# Editing a nanobody against a DUF4174 protein

The target is a DUF4174 domain-containing protein from Christiangramia, possibly one domain of it. Its site combines a strand, a helical surface and nearby loops.

Target: MKRLLPVIICLLWLQLVTAQNPADYKWQNRAVVVFTDSTNSEKFEAQRKELTAGIKGFEERKLVLLHSTPGKFKQYLPMDSGWRDDVGIYDQMLDKEADFEVILIGLDGGVKLRQREILESSYLFKIIDSMPMRQAELKRSN

Starting nanobody: QVQLQESGGGLVQPGGSLRLSCAASGTISSDFVRGWYRQAPGKERELVASIFFDGSTIYAESVEGRFTISRDNVKNTLYLQMNSLKPEDTAMYYCRDYQYDSWGQGTQVTVSS

Backbone model:
């Protein structure tokens, strides 16, 4: 019976999809990384709701949503990866003394925006749409 | 890191004009996203205008048609041309760089007869 082999392959695929280091996103996705001082945060939920209200625009721009906390991170969108240890991956990009911080990482892996208030979807999309790589994507979508 | 310094504020009569400047120093990109914010006494800081990577702009409704944001990449300076000023434009005006989340110390604009 070969039923166990497809399950193992699917689980391995799931692990690869959910293991989201910056190098995995470079030239694939843009990332919104939301730092909060705990895994259970009202500000994270407010930020998530703001971004999911525009989920189609979020997906069109190849965005992923990450949740970062002291010592741990996960991808929340498009799929919840579960928490992983953060050993100098995202925590070195963020102000761990803040209770809330949002950064935008571009396709080239560079930080394009940083702020300590809720990032509105419309403003996020405006910033992305002004980028040369986004404008090139739009030309190729014929 | 980028350091920002605003200038050009002052006292002006209603209907008057002012031009604010924001000089940037430190690590500077040739293209940037920056904005002007303002804070009136007892009020929250609000966005006035932003300029994006491609030079496109947005404005708060309250200033649209009267204010113009612009930049000079050679001088690393952001400008806000403010025309047809009203008493409700009275505030401390701040420059912001979004890449570094940097703020200037502000320049006061007072519109009074």

Numbering runs sequentially along each chain, not by an antibody scheme. All structures and binding effects here are computed, not measured in a laboratory. Each variant is compared with the parent sequence, the best design so far.

## R96L

Problem: The binder's CDR3 residue Arg96 forms a salt bridge with target Glu117. Does R96L improve predicted binding?

Solution: No, it is a large regression. No reliable complex emerges, probably because leucine cannot pair with the acidic glutamate.

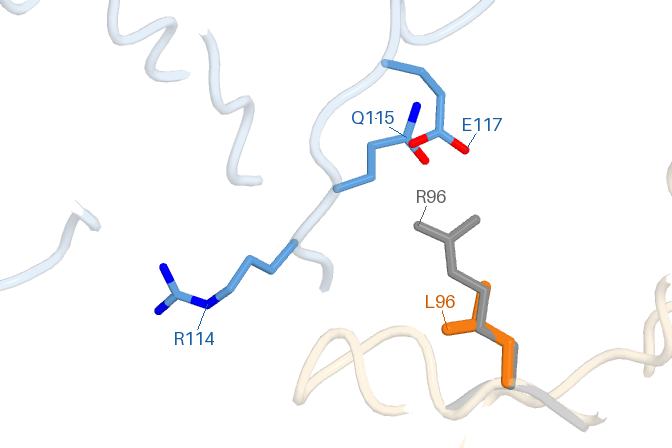
R96L overlaid on the parent's pose near target Arg114, Gln115 and Glu117, with the old side chain gray, the new orange and target residues blue. Each close-up shows one of several predicted models, with close polar atoms joined by dashes; the description keeps to bonds found in a majority of the models.

## V33L/S56F/Y100Q

Problem: Binder Val33 (CDR1), Ser56 (CDR2) and Tyr100 (CDR3) graze target Tyr123, Lys126 and Arg114, respectively. How does V33L/S56F/Y100Q fare in the prediction?

Solution: It fares far worse, with no dependable pose. Such light contacts do not explain the loss, and no edit can be singled out.

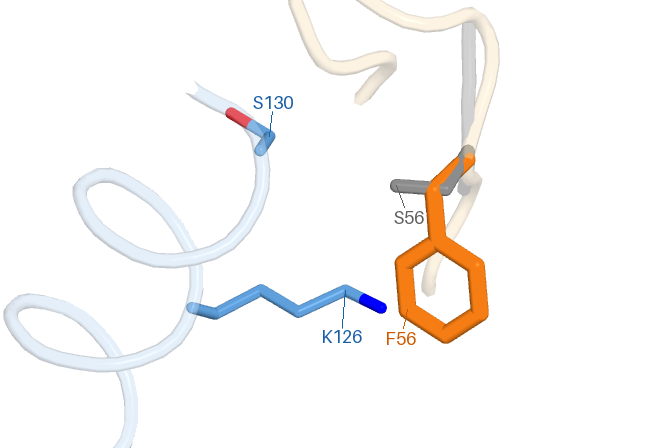
S56F overlaid on the parent's pose near target Lys126 and Ser130.

## S50L/S56R

Problem: In the binder's CDR2, Ser50 rests against and hydrogen-bonds to target Tyr123, while Ser56 brushes Lys126. Does S50L/S56R make a better or worse predicted binder?

Solution: A much worse one, with uncertain placement. Leucine may crowd Tyr123, or arginine may repel Lys126.

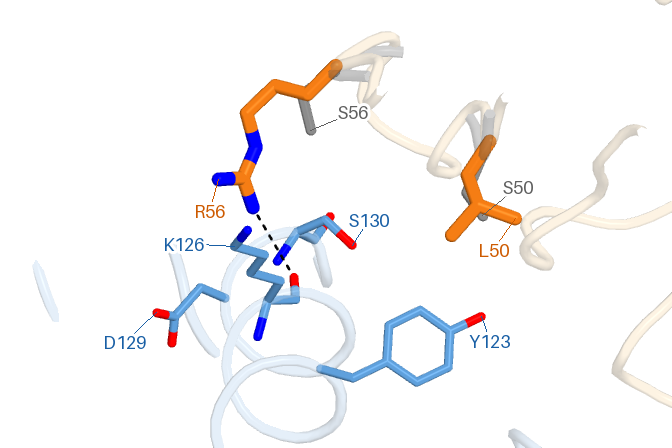
S50L/S56R with target Tyr123, Lys126, Asp129 and Ser130.

## F53Y/D101E

Problem: Binder Phe53 (CDR2) lies against target Ile127, Ser130 and Met131, and Asp101 (CDR3) against Arg114. Does F53Y/D101E reduce predicted affinity?

Solution: Yes, it seems to decrease. Tyr53 keeps those contacts and adds a hydrogen bond to the target's Lys112 backbone. The longer Glu101 reaches target Gln115 but approaches Glu117, so like-charge repulsion is a plausible cause.

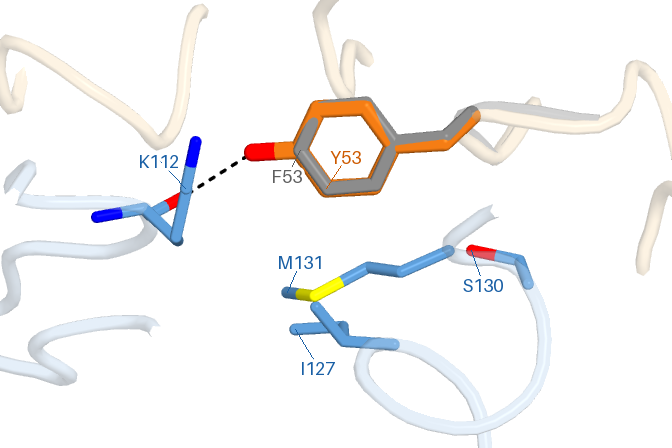
F53Y with target Lys112, Ile127, Ser130 and Met131.

## F52R

Problem: The binder's CDR2 residue Phe52 nestles against target Tyr123, Lys126 and Ile127. Does F52R leave predicted binding unchanged?

Solution: No, it drops sharply, and no convincing pose remains. This largely nonpolar patch probably suits a ring better than a positive charge beside Lys126.

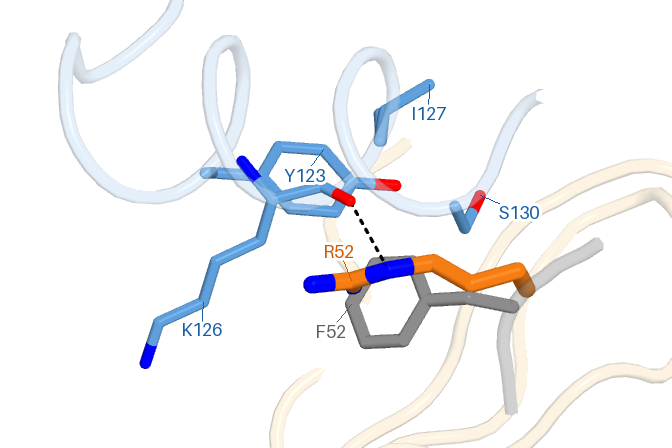
F52R with target Tyr123, Lys126, Ile127 and Ser130.

## V33P/F52L/I58E

Problem: Binder Val33, Phe52 and Ile58 (CDR2) all meet target Tyr123, Val33 only lightly. Is V33P/F52L/I58E a predicted improvement or regression?

Solution: A large regression, without a trustworthy complex. Losing the ring may matter, but proline could also distort the binder's backbone, and glutamate's effect is unresolved.

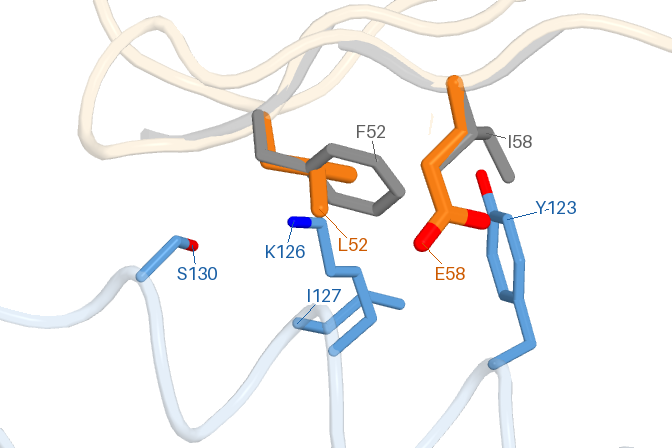
F52L and I58E overlaid on the parent's pose near target Tyr123, Lys126, Ile127 and Ser130.

## S50L/D101Y

Problem: Binder Ser50 bonds to target Tyr123, and Asp101 leans on Arg114. Does S50L/D101Y improve modelled binding?

Solution: No, it is far worse, with no settled pose. Leu50 again falls under suspicion, though tyrosine also removes a negative charge near the target's arginines.

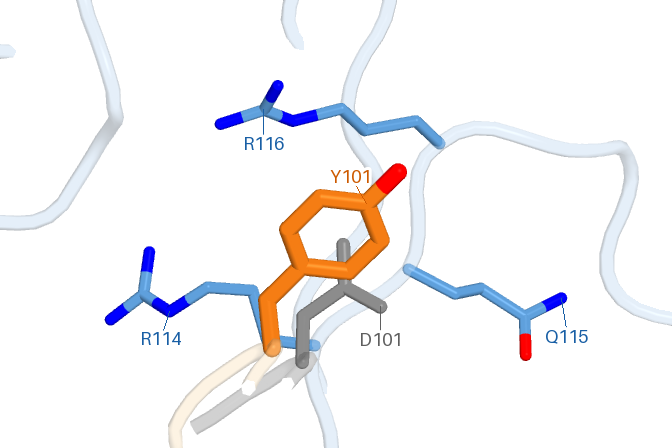
D101Y with target Arg114, Gln115 and Arg116.

## F53N/I58D/Y98H

Problem: Binder Phe53 covers target Ile127, Ser130 and Met131, and Ile58 touches Tyr123. Binder Tyr98 (CDR3) stacks against and hydrogen-bonds to Tyr123, pairing backbones with Arg114. How is F53N/I58D/Y98H expected to fare?

Solution: It fares better and becomes the parent sequence. Asp58 forms a salt bridge with target Lys126, and His98 keeps tyrosine's contacts while adding Leu113. Asn53 bonds to the Ser130 backbone but gives up Ile127 and Met131. The new charge pair may help, though the edits are not separated.

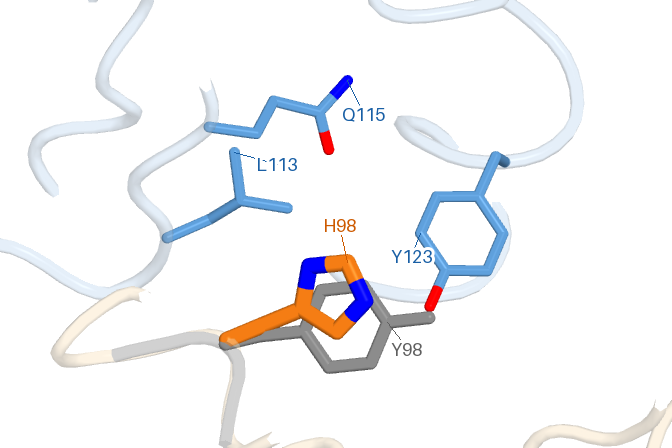
Y98H with target Leu113, Gln115 and Tyr123.

## N53F

Problem: Binder Asn53 contacts only target Ser130. Does N53F make a better or worse predicted binder?

Solution: A better one, so it is carried forward. The ring regains target Ile127 and Met131, reaches Lys112 and retains a backbone hydrogen bond to Ser130. Covering this nonpolar surface probably outweighs asparagine's extra bond, suggesting that the previous gain came from I58D, Y98H or both.

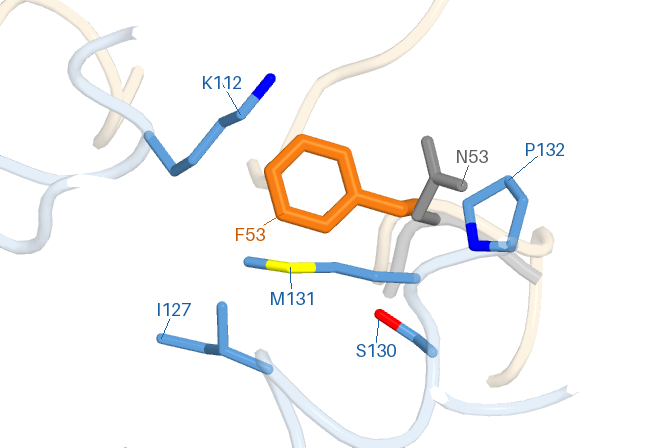
N53F with target Lys112, Ile127, Ser130, Met131 and Pro132.

## S50W/D58Q/R96Y

Problem: Binder Ser50 bonds to target Tyr123, while Asp58 and Arg96 pair with Lys126 and Glu117. Does S50W/D58Q/R96Y reduce predicted affinity?

Solution: Yes, it seems to fall steeply, leaving the pose uncertain. Removing both charges or adding tryptophan's bulk could be responsible.

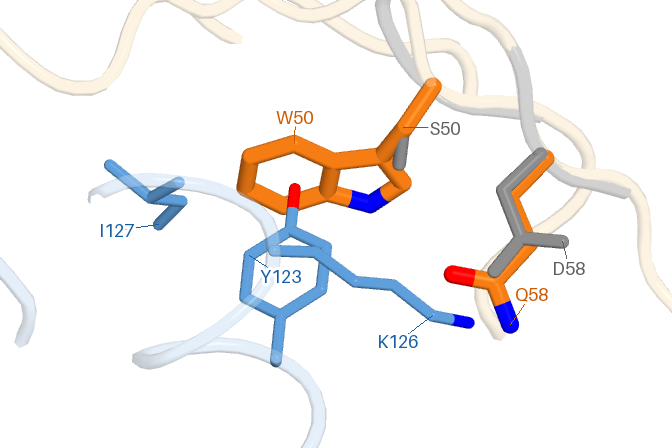
D58Q and S50W overlaid on the parent's pose near target Tyr123, Lys126 and Ile127.

## F53Y

Problem: Binder Phe53 now spans target Lys112, Ile127, Ser130 and Met131. Does F53Y leave predicted binding unchanged?

Solution: Yes, roughly, and Phe53 stays. The hydroxyl bonds to the target's Lys112 backbone, while binder His98 loses Leu113. Either ring appears adequate, which points toward D101E in the earlier F53Y/D101E loss, although the parent differs.

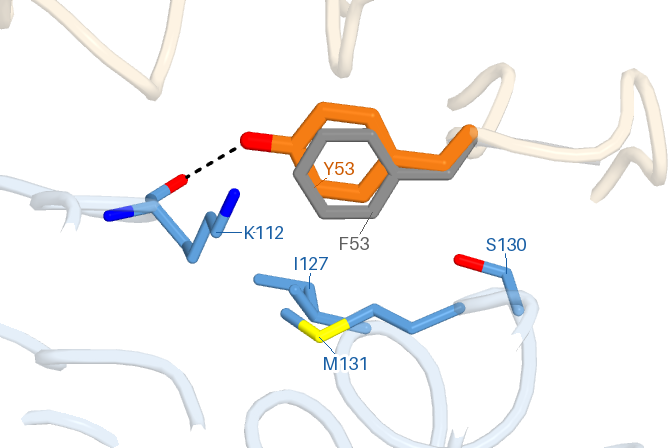
F53Y with target Lys112, Ile127, Ser130 and Met131.

## D54Q/H98R

Problem: Binder Asp54 (CDR2) hydrogen-bonds to target Gln135 and pairs backbones with Ser130. Binder His98 contacts Leu113, Arg114 and Tyr123. Is D54Q/H98R a predicted improvement or regression?

Solution: An improvement, and the new parent sequence. Gln54 gives up target Gln135 but bonds to the Ser130 backbone and meets Pro132. Arg98 keeps histidine's contacts and adds a hydrogen bond to Gln115, plausibly through its longer reach. Either edit could supply the gain, which comes despite binder Ser50 leaving Tyr123.

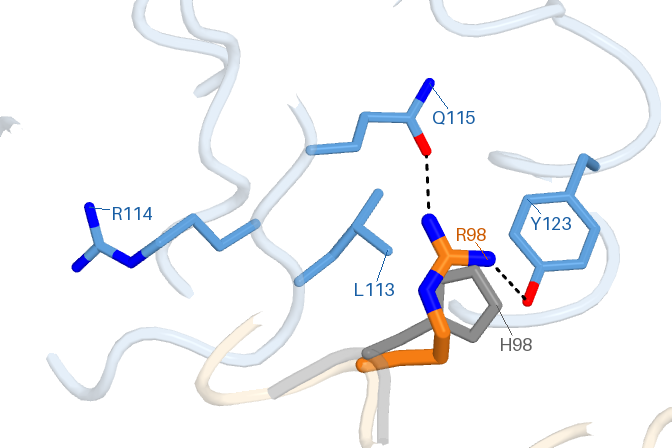
H98R with target Leu113, Arg114, Gln115 and Tyr123.

## F52L/R96L

Problem: Binder Phe52 touches target Tyr123, Lys126, Ile127 and Ser130, and Arg96 pairs with Glu117. Does F52L/R96L improve predicted binding?

Solution: No, it is a severe regression with no credible pose. R96L alone was damaging earlier, so this says little about Leu52.

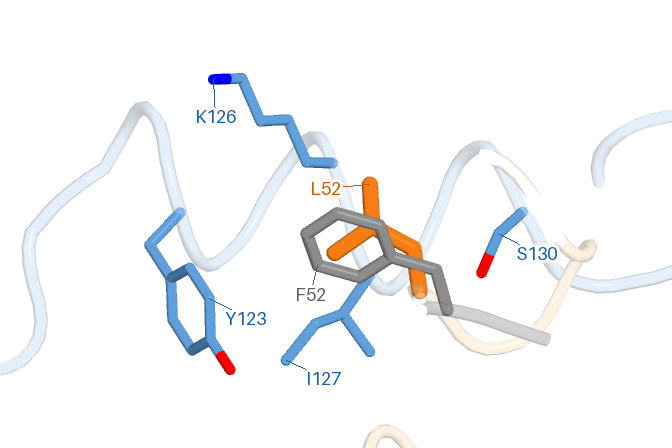
F52L overlaid on the parent's pose near target Tyr123, Lys126, Ile127 and Ser130.

## R98S

Problem: Binder Arg98 lies along target Leu113 and Tyr123 and hydrogen-bonds to Gln115, Tyr123 and the Arg114 backbone. How does R98S fare in the model?

Solution: Far worse, with no reliable placement. Serine is probably too short to reach Tyr123 as tyrosine, histidine and arginine all do.

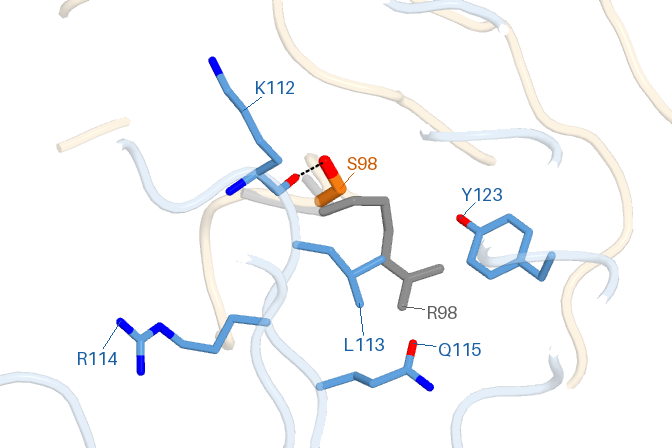
R98S with target Lys112, Leu113, Arg114, Gln115 and Tyr123.

## D31Y/R98H

Problem: Binder Asp31 (CDR1) has no lasting target contact, whereas Arg98 links the target's strand to Tyr123. Does D31Y/R98H make a better or worse predicted binder?

Solution: A much worse one. Tyr31 also makes no lasting contact, and His98 loses target Leu113 and Gln115. Binder Phe53 shifts from Lys112 and Ile127 to Pro132, Gln54 loses its Ser130 bond, and Ser50 regains Tyr123. Histidine served in earlier parents, so an indirect effect of Tyr31 remains possible.

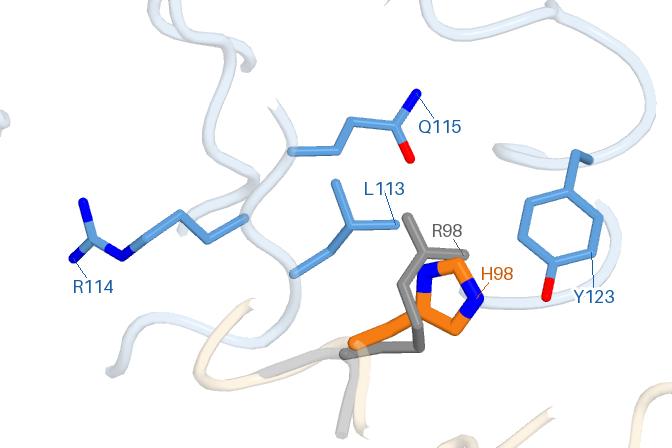
R98H with target Leu113, Arg114, Gln115 and Tyr123.

## V33R/F52M/Q54K

Problem: Binder Val33 and Phe52 both press on target Ile127, while Gln54 meets Ser130 and Pro132. Does V33R/F52M/Q54K reduce predicted affinity?

Solution: Yes, it seems to plunge, and no clear pose results. Adding positive charges around a largely nonpolar patch could contribute, as could losing the ring.

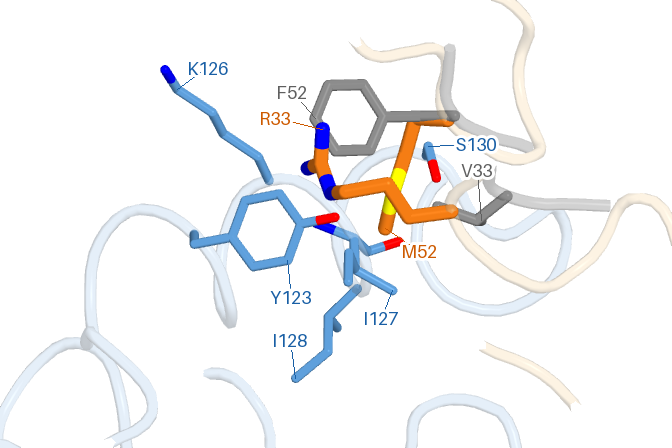
F52M and V33R overlaid on the parent's pose near target Tyr123, Lys126, Ile127, Ile128 and Ser130.

## D101V

Problem: Binder Asp101 rests on target Arg114 and now forms a salt bridge with Arg116. Does D101V leave predicted binding unchanged?

Solution: No, it goes down greatly. Valine touches target Arg114, Gln115 and Arg116, and binder Leu47 gains Tyr123, but binder Gln54 and Gln99 lose their bonds to the target's backbone. Nonpolar contact apparently cannot replace the charge pair.

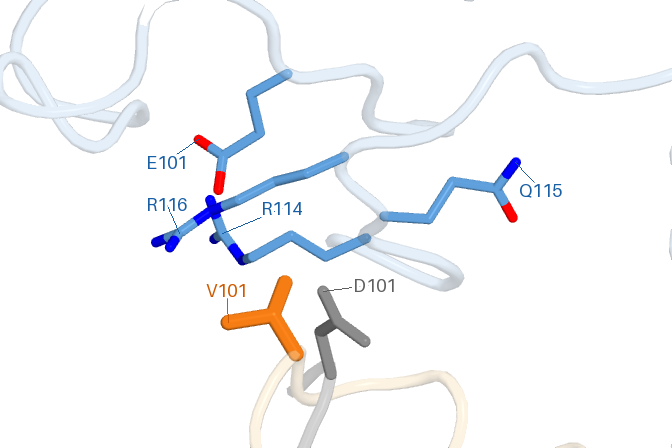
D101V with target Glu101, Arg114, Gln115 and Arg116.

## What the target wants from a binder

The best design carries D54Q/I58D/Y98R relative to the start. It is predicted to bind far better, with a confidently modelled interface.

Final sequence: QVQLQESGGGLVQPGGSLRLSCAASGTISSDFVRGWYRQAPGKERELVASIFFQGSTDYAESVEGRFTISRDNVKNTLYLQMNSLKPEDTAMYYCRDRQYDSWGQGTQVTVSS

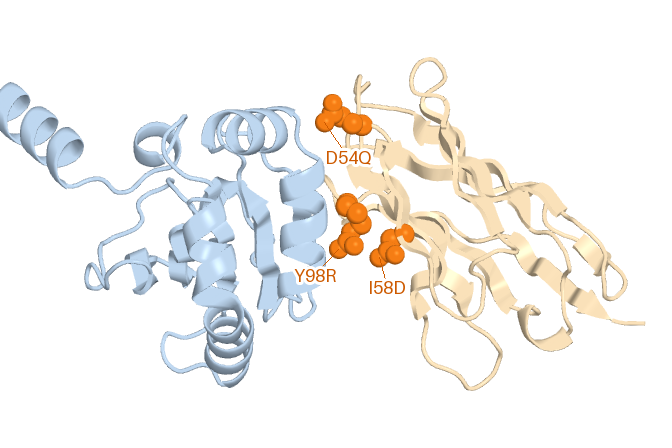
The final complex, with the target pale blue, the binder pale orange and side chains that differ from the start as orange spheres.

Against the target's helical surface, the predictions favor aromatic rings in CDR2: Phe52 over Tyr123, Lys126 and Ile127, and phenylalanine or tyrosine at 53 over Ile127 and Met131. Binder Val33 and Gln54 flank them, meeting target Ile127 and Ser130, respectively.

Along the target's strand, they favor a large, hydrogen-bonding side chain at binder position 98, arginine in the best design, with binder Gln99 bonding to the nearby Val111 backbone. They also favor complementary charges: binder Arg96 with target Glu117, Asp101 with Arg116, and Asp58 with Lys126, although the last is never tested alone.

The clearest edits to avoid, by these predictions, are those that neutralize binder position 96 or 101, put arginine at 52, or shrink 53 or 98 to a small polar residue. Bulk at 50 and the longer glutamate at 101 also look unfavorable, though both appear only alongside other edits.